The target is the MDMPI C-terminal domain-containing protein from Thermomonosporaceae.

Target sequence: MDDGRTPELRLAALAAHLSARRLDVGLDSRGLRVRKAQAKGHVEDTISCRVRPEDGGRLWYFTSGGEPIAPADRVTDAAVFVLGHLAGEGR

Starting antibody Fv, numbered sequentially along each chain: VH: EVKLVESGGGLVKPGGSLKLSCAASGFNFLDYTYSWIRQTPEKRLEWVATIYVIEGLTYYPDSVKGRFTISKDNARNTLYLQMSSLRSGDTALYYCTRYHFFDPDSNVWGQGTTVTVSS VL: DVLMTQTPLSLPVSLGDQASISCRSSQSLSDFSGNTPVEWYLQKPGQSPKLLIYKTSNRASGVPDRFSGSGSGTDFTLKISRVEAEDLGVYYCFQNDPTHRTFGSGTKLEIK

Modelled complex:
Amino acid sequence: MDDGRTPELRLAALAAHLSARRLDVGLDSRGLRVRKAQAKGHVEDTISCRVRPEDGGRLWYFTSGGEPIAPADRVTDAAVFVLGHLAGEGR
Amino acid sequence: EVKLVESGGGLVKPGGSLKLSCAASGFNFLDYTYSWIRQTPEKRLEWVATIYVIEGLTYYPDSVKGRFTISKDNARNTLYLQMSSLRSGDTALYYCTRYHFFDPDSNVWGQGTTVTVSS
Amino acid sequence: DVLMTQTPLSLPVSLGDQASISCRSSQSLSDFSGNTPVEWYLQKPGQSPKLLIYKTSNRASGVPDRFSGSGSGTDFTLKISRVEAEDLGVYYCFQNDPTHRTFGSGTKLEIK
């Protein structure tokens, strides 16, 4: 049963995992902000969590561009994606 | 009524083990993050474990890492703290807490269960 | 890990006085979004700690407006503008990093 707060808790869990992997994170009303330092500055994105109708209504993480990352209960998979996303985006 | 009830404390010798329990009731267990926090005889508060219960992520300070394990049983709405290799410095009142990052007014502490590590 | 250094350890006051409690972290607590996850708790004898302030300056529900929190970076302050008898007890600052949590050592607010 979704009480309207579950997406926020999913973002908090991802924040904890990414922070443990040494990313800069910030969690606010816009979503989960993430940043990785690069040779020419920073690469960042804002991760959201919402229902994905295409996957039976499961909660998923999304990039700011709306690309699906992973189901929100698969935090390790989501973290791998985010790390790769930030590395690719920062090149 | 929202409640967290700790149990399982007692007297144990150094090197021994105990398993604490925290029974949650009156709310949706999966909507919160949970921690064990202890208060020493000197009245210091020390964080000892956190669990994100849906994701299964756990975190510990260096002082207990490798000796303490936080776990959960979602079907029973219960948290556990397995403590091993206990030392006199682990003597404390152990609180179970729930936490919501976006609704701190909903934070709740139990009444605590006492662990005494003594020869 | 982050250390939280709280001063003073004991703060004797007269009722009606202003009280000020300081907490200093060993490193900056601002996250990427600019949030500072510093909380203040009051513990009265025989009770569990109760939240007063979260995110540095926000009062928890039911907390009187004579309590205020402020700070940034490494320096944080709790002020009580007019101490009442119900305010006596031990105050703790707390930093709530997603993977690690640290309390200050406590400040006992007591009558002179």

All structures and binding outcomes described here are computational predictions and have not been measured.

The first round makes the light-chain change Asn35→Tyr, and against the starting sequence the variant loses on predicted affinity. Asn35, in CDR-L1, hydrogen-bonds to the backbone of target Leu27. The variant cannot be placed reliably on the target, but a long phenolic side chain is unlikely to reproduce the bond made by a short amide.

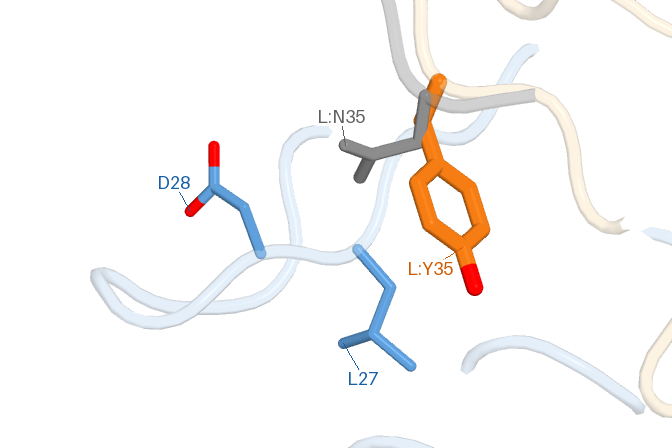
Light-chain Asn35→Tyr beside target Leu27 and Asp28, with the old side chain in gray, the new one in orange and target residues in blue. Each close-up shows one of several predicted models, with close polar atoms joined by dashes; only those that persist from model to model count as bonds in the text.

Heavy-chain Phe101→Tyr, in CDR-H3, is predicted to make the binder hold the target less tightly. The parent phenylalanine rests against target Leu27, whereas the variant's binding geometry is uncertain. The only addition is a hydroxyl, which may be poorly accommodated in this nonpolar contact.

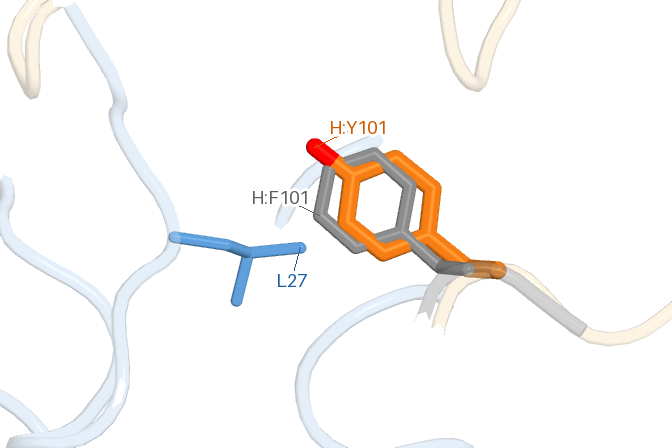
Heavy-chain Phe101→Tyr beside target Leu27.

With heavy-chain Leu57→Arg, the modelled interaction suffers greatly. Leu57, in CDR-H2, lies on target Ala13 and His17, which sit one helical turn apart. No dependable pose emerges for the variant; a long, charged side chain is probably a poor substitute for a compact hydrophobic one on this surface.

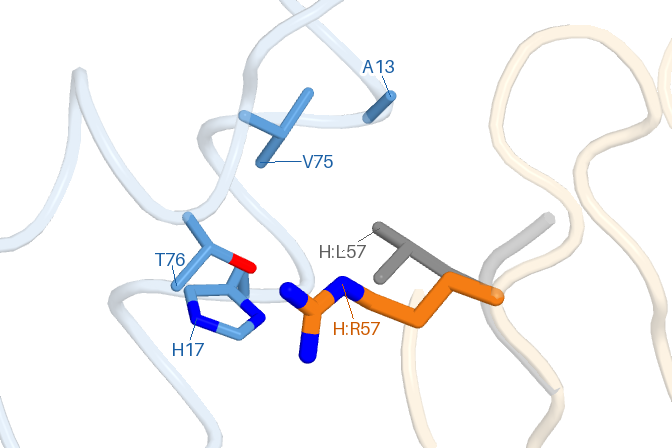
Heavy-chain Leu57→Arg near target Ala13, His17, Val75 and Thr76, with the variant superposed on the parent's pose.

The binder carrying heavy-chain Asp103→Glu roughly matches the parent sequence in computed binding. Both acids at this CDR-H3 position form a salt bridge with target Arg5, and glutamate also packs against it. Charge appears to matter more than reach, so the parent keeps its aspartate.

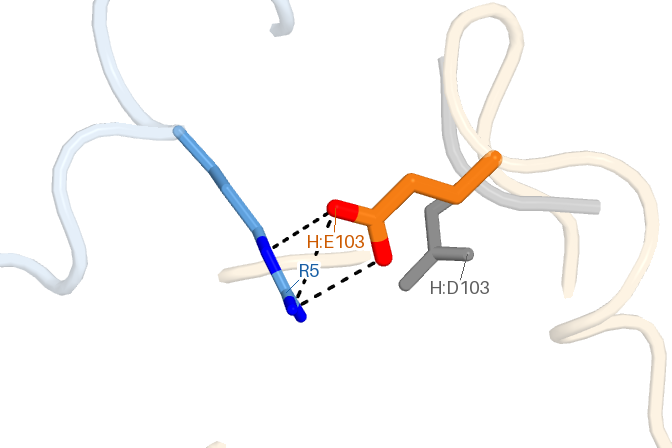
Heavy-chain Asp103→Glu beside target Arg5.

Should heavy-chain Tyr52→Trp be adopted, the target is expected to be held about equally tightly. Tyr52, in CDR-H2, covers target Ala13 and Ala16. Tryptophan extends this to Ala12, and heavy-chain Leu57 reaches target Val75, but light-chain Ser33 loses its hydrogen bonds to target Gly26 and Asp28. The gains and losses may cancel, and tyrosine is retained.

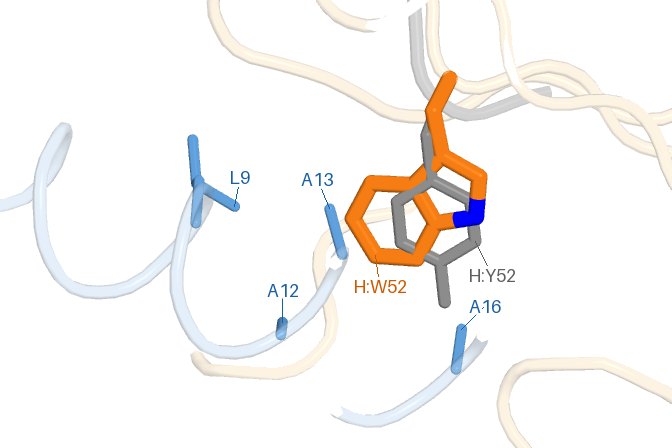
Heavy-chain Tyr52→Trp against target Leu9, Ala12, Ala13 and Ala16.

The effect of light-chain Phe32→Arg is to reduce predicted binding. From CDR-L1, Phe32 contacts target strand residues Asp24, Val25, Arg33, Val34, Arg35 and Glu44, and forms a backbone-to-backbone hydrogen bond with Val25. The variant's position is unresolved. Although acidic groups lie nearby, arginine would give up the aromatic ring and bring positive charge close to two target arginines.

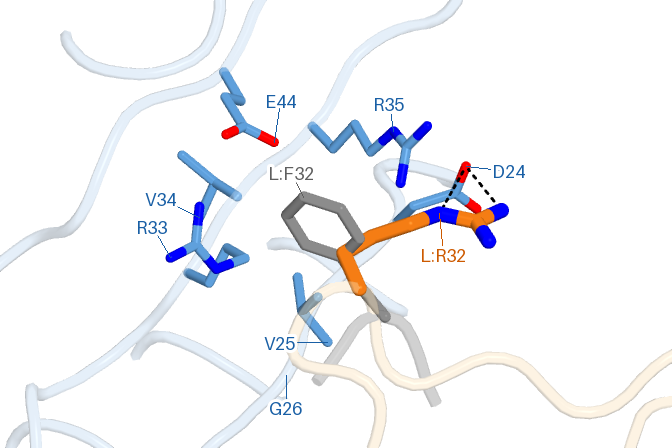
Light-chain Phe32→Arg among target Asp24, Val25, Gly26, Arg33, Val34, Arg35 and Glu44.

In the next round, heavy-chain Tyr59→Val loses heavily to the parent sequence on predicted affinity. Tyr59, in CDR-H2, leans on target Ala16, and the variant yields no trustworthy complex. Because alanine projects so little from its helix, the binder probably has to supply the reach, which valine lacks.

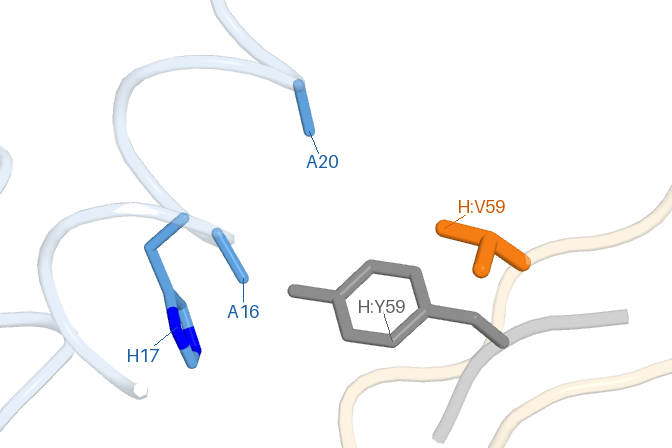
Heavy-chain Tyr59→Val near target Ala16, His17 and Ala20.

Heavy-chain Leu57→Thr is computed to make the binder stick less tightly. The leucine's packing on target Ala13 and His17 again gives way to an uncertain pose. Since both the short, polar threonine and the long, charged arginine fall behind, the position seems to prefer a medium-sized hydrophobic side chain.

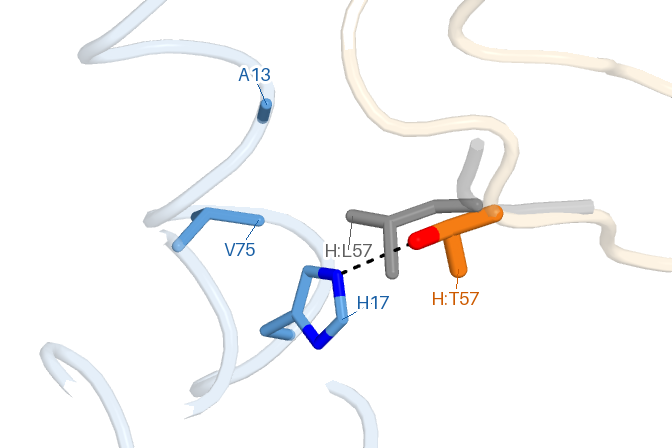
Heavy-chain Leu57→Thr near target Ala13, His17 and Val75.

With light-chain Pro98→Phe, the modelled interaction benefits. Proline at this CDR-L3 position contacts only target Ala16, whereas phenylalanine reaches Ala12, Ala15 and Ala16 on the helix and Val25 and Leu27 on the adjoining strand. Filling this nonpolar groove plausibly outweighs the losses elsewhere: heavy-chain Leu57 and Phe101 leave target His17 and Leu27, respectively, and light-chain Ser33 loses its bond to target Gly26. Heavy-chain Tyr52 also gains target Leu9. The variant becomes the parent sequence.

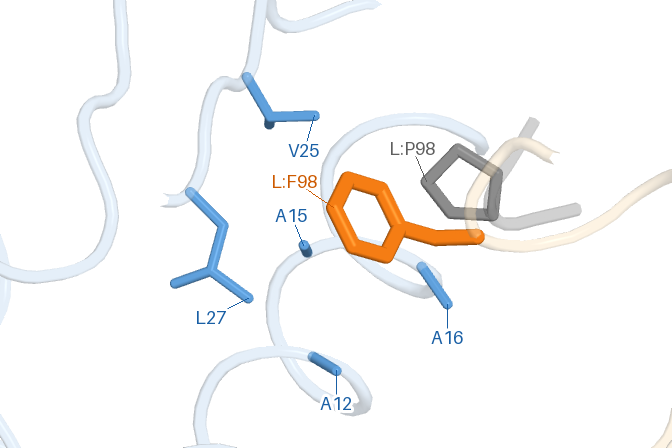
Light-chain Pro98→Phe among target Ala12, Ala15, Ala16, Val25 and Leu27.

The binder carrying heavy-chain Tyr52→Glu falls far short of this parent in predicted binding. Tyr52 now spans target Leu9, Ala12, Ala13 and Ala16, an entirely nonpolar patch. The variant has no well-defined pose, but a carboxylate there would presumably shed water without finding a compensating partner.

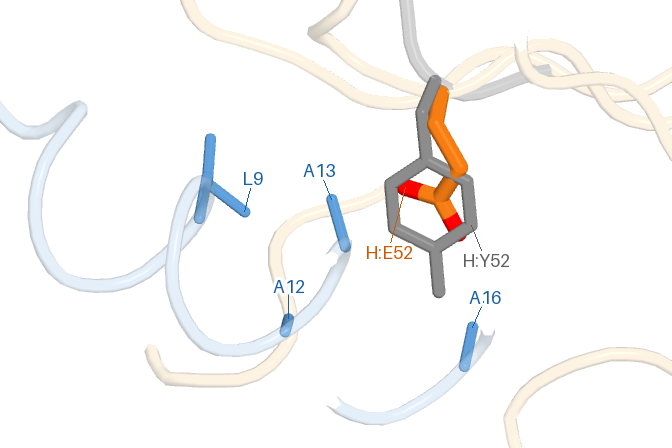
Heavy-chain Tyr52→Glu near target Leu9, Ala12, Ala13 and Ala16.

If heavy-chain Leu30→Phe is introduced, the expected hold on the target is about the same. Leu30, in CDR-H1, only grazes target Leu9, and phenylalanine merely brushes Gly4, Leu9 and Arg10. The position seems too peripheral for extra bulk to count, and leucine stays.

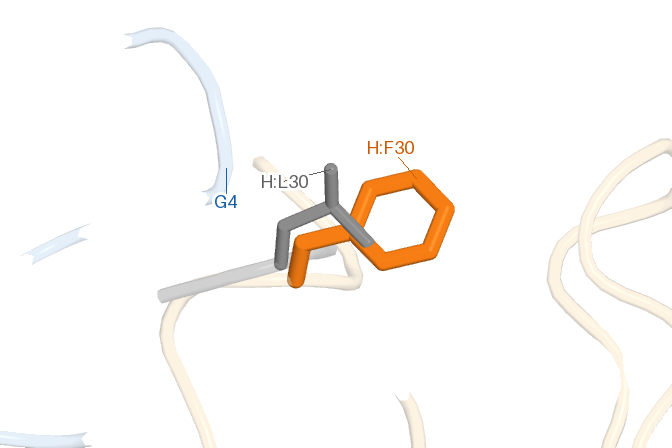
Heavy-chain Leu30→Phe near target Gly4.

Heavy-chain Thr33→Ile, also in CDR-H1, improves computed binding. Threonine scarcely reaches target Leu9, while isoleucine packs against it. Heavy-chain Tyr52 gives up its own contact with that leucine, and heavy-chain Leu57 regains target His17. Isoleucine keeps threonine's β-branching but is larger and lacks the hydroxyl, which likely makes it the better partner for a leucine. The change enters the parent sequence.

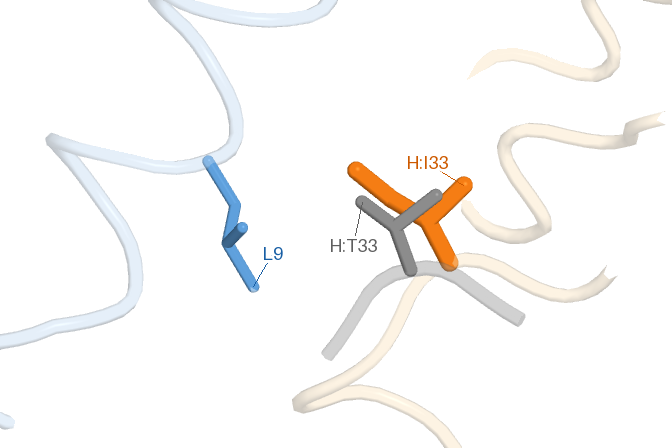
Heavy-chain Thr33→Ile beside target Leu9.

Against the updated parent, heavy-chain Phe102→Leu approximately ties on predicted affinity. Either side chain at this CDR-H3 position packs against target Glu8 and Leu27, suggesting that hydrophobic bulk suffices without an aromatic ring. Phenylalanine is kept.

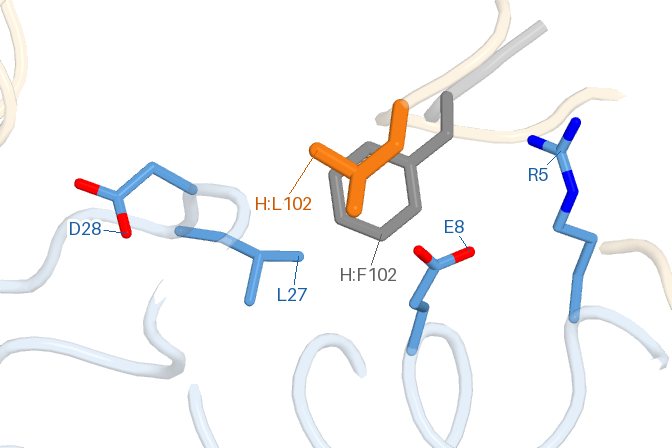
Heavy-chain Phe102→Leu near target Arg5, Glu8, Leu27 and Asp28.

Heavy-chain His100→Trp is predicted to loosen the binder's grip. His100, in CDR-H3, contacts target Arg5 and Leu9. Tryptophan adds Glu8 and Ala12, while heavy-chain Asp31 and Tyr32 make new contacts with target Arg5. However, heavy-chain Leu57 leaves target His17, light-chain Asp31 leaves target Gly26, and light-chain Asn35 loses its bond to the backbone of target Leu27. The larger ring may gain local contact at the cost of unseating other loops.

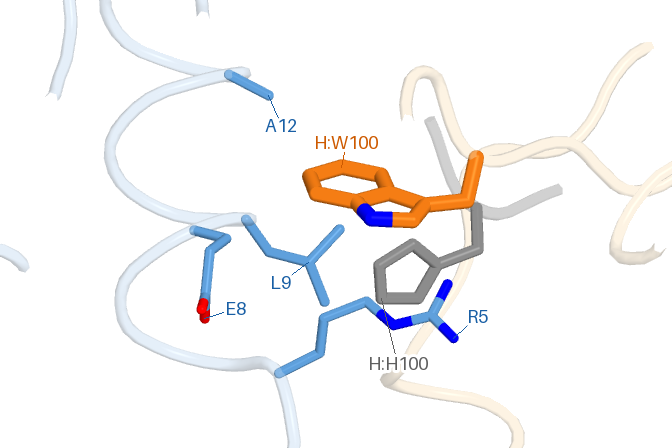
Heavy-chain His100→Trp against target Arg5, Glu8, Leu9 and Ala12.

With heavy-chain Tyr52→His, the modelled interaction suffers severely. Histidine only skims target Ala12, Ala13 and Ala16, where tyrosine packs closely, and heavy-chain Glu55 loses both its salt bridge to target Arg10 and its contact with Ala13. Contacts gained by heavy-chain Phe101 with target Leu27 and by light-chain Phe98 with target Ser19 do not compensate. Together with the tryptophan and glutamate variants, this suggests that the alanine patch needs a large, mostly nonpolar ring.

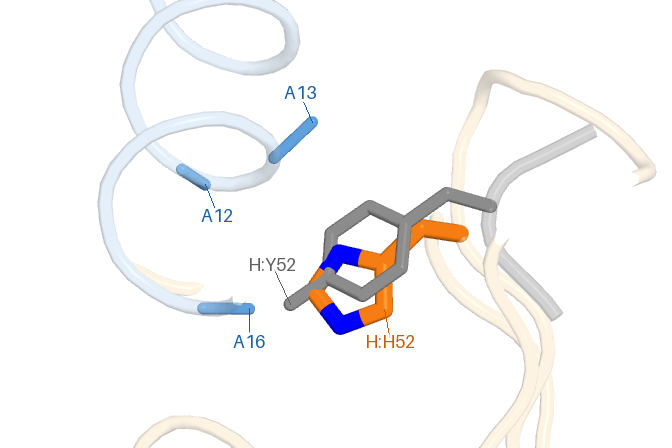
Heavy-chain Tyr52→His over target Ala12, Ala13 and Ala16.

The binder carrying light-chain Asp31→Pro outperforms the parent sequence in computed binding. The contact made by this CDR-L1 position moves from target Gly26 to Asp24. Light-chain Phe32 gains target Gly26 but loses Glu44 and its backbone bond to Val25, and light-chain Ser33 leaves Gly26. Meanwhile, heavy-chain His100 and Phe101 gain target Glu8 and Leu27, respectively. These mixed shifts do not explain the result by themselves, although proline may stiffen the loop and does remove a negative charge near target Asp24. The change is carried forward.

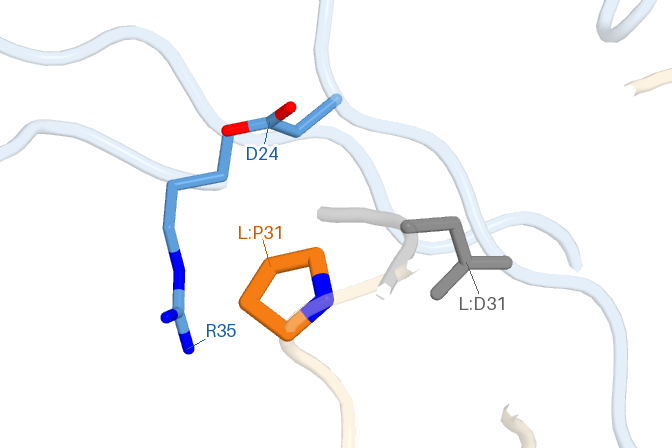
Light-chain Asp31→Pro near target Asp24 and Arg35, with the previous binder superposed on the new pose.

Should light-chain Asp97→Asn be adopted, the target is expected to be held much as before. Both residues at this CDR-L3 position hydrogen-bond to target Ser19 through their backbone, which probably makes the side-chain charge unimportant. Aspartate remains.

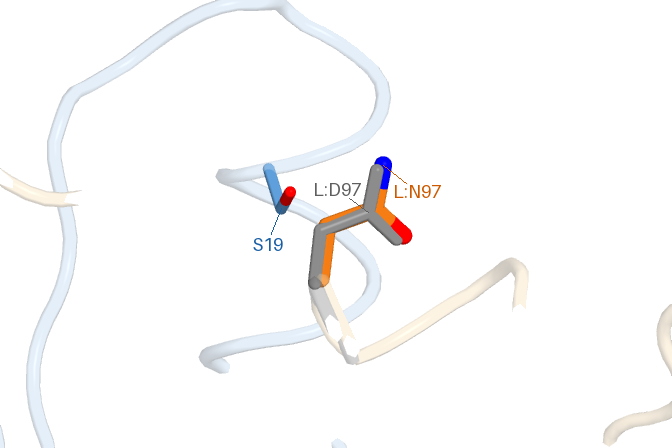
Light-chain Asp97→Asn beside target Ser19.

The best design overall combines heavy-chain Thr33→Ile with light-chain Asp31→Pro/Pro98→Phe. It is predicted to bind far better than the starting sequence, and its interface is modelled with confidence.

Final sequence: VH: EVKLVESGGGLVKPGGSLKLSCAASGFNFLDYIYSWIRQTPEKRLEWVATIYVIEGLTYYPDSVKGRFTISKDNARNTLYLQMSSLRSGDTALYYCTRYHFFDPDSNVWGQGTTVTVSS VL: DVLMTQTPLSLPVSLGDQASISCRSSQSLSPFSGNTPVEWYLQKPGQSPKLLIYKTSNRASGVPDRFSGSGSGTDFTLKISRVEAEDLGVYYCFQNDFTHRTFGSGTKLEIK

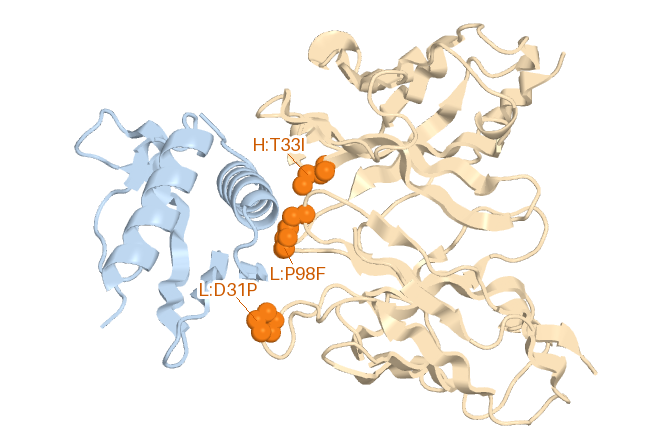
The final complex, with the target in pale blue, the binder in pale orange and side chains that differ from the start as orange spheres.

For this target, the predictions favor broad nonpolar coverage of the helix face from Leu9 to His17 and of the neighboring strand at Val25 and Leu27. On the heavy chain, that means isoleucine at 33 against target Leu9, tyrosine or tryptophan at 52 over the alanines, leucine at 57 and a long side chain such as tyrosine at 59. Target Leu27 is well served by phenylalanine at heavy-chain 101 and by phenylalanine or leucine at 102. On the light chain, phenylalanine at 98 bridges helix and strand, while proline at 31 and phenylalanine at 32 meet the target strands around Asp24.

Charge is best placed at the margin, where an acid at heavy-chain 103 pairs with target Arg5 and heavy-chain Glu55 pairs with target Arg10. The predictions disfavor charged or small polar side chains on the alanine-rich face, a shorter residue at heavy-chain 59, a hydroxyl at heavy-chain 101 and arginine at light-chain 32. Added bulk is favored where it fills an open nonpolar site, but not as tryptophan at heavy-chain 100 or tyrosine at light-chain 35, where the smaller histidine and asparagine are preferred.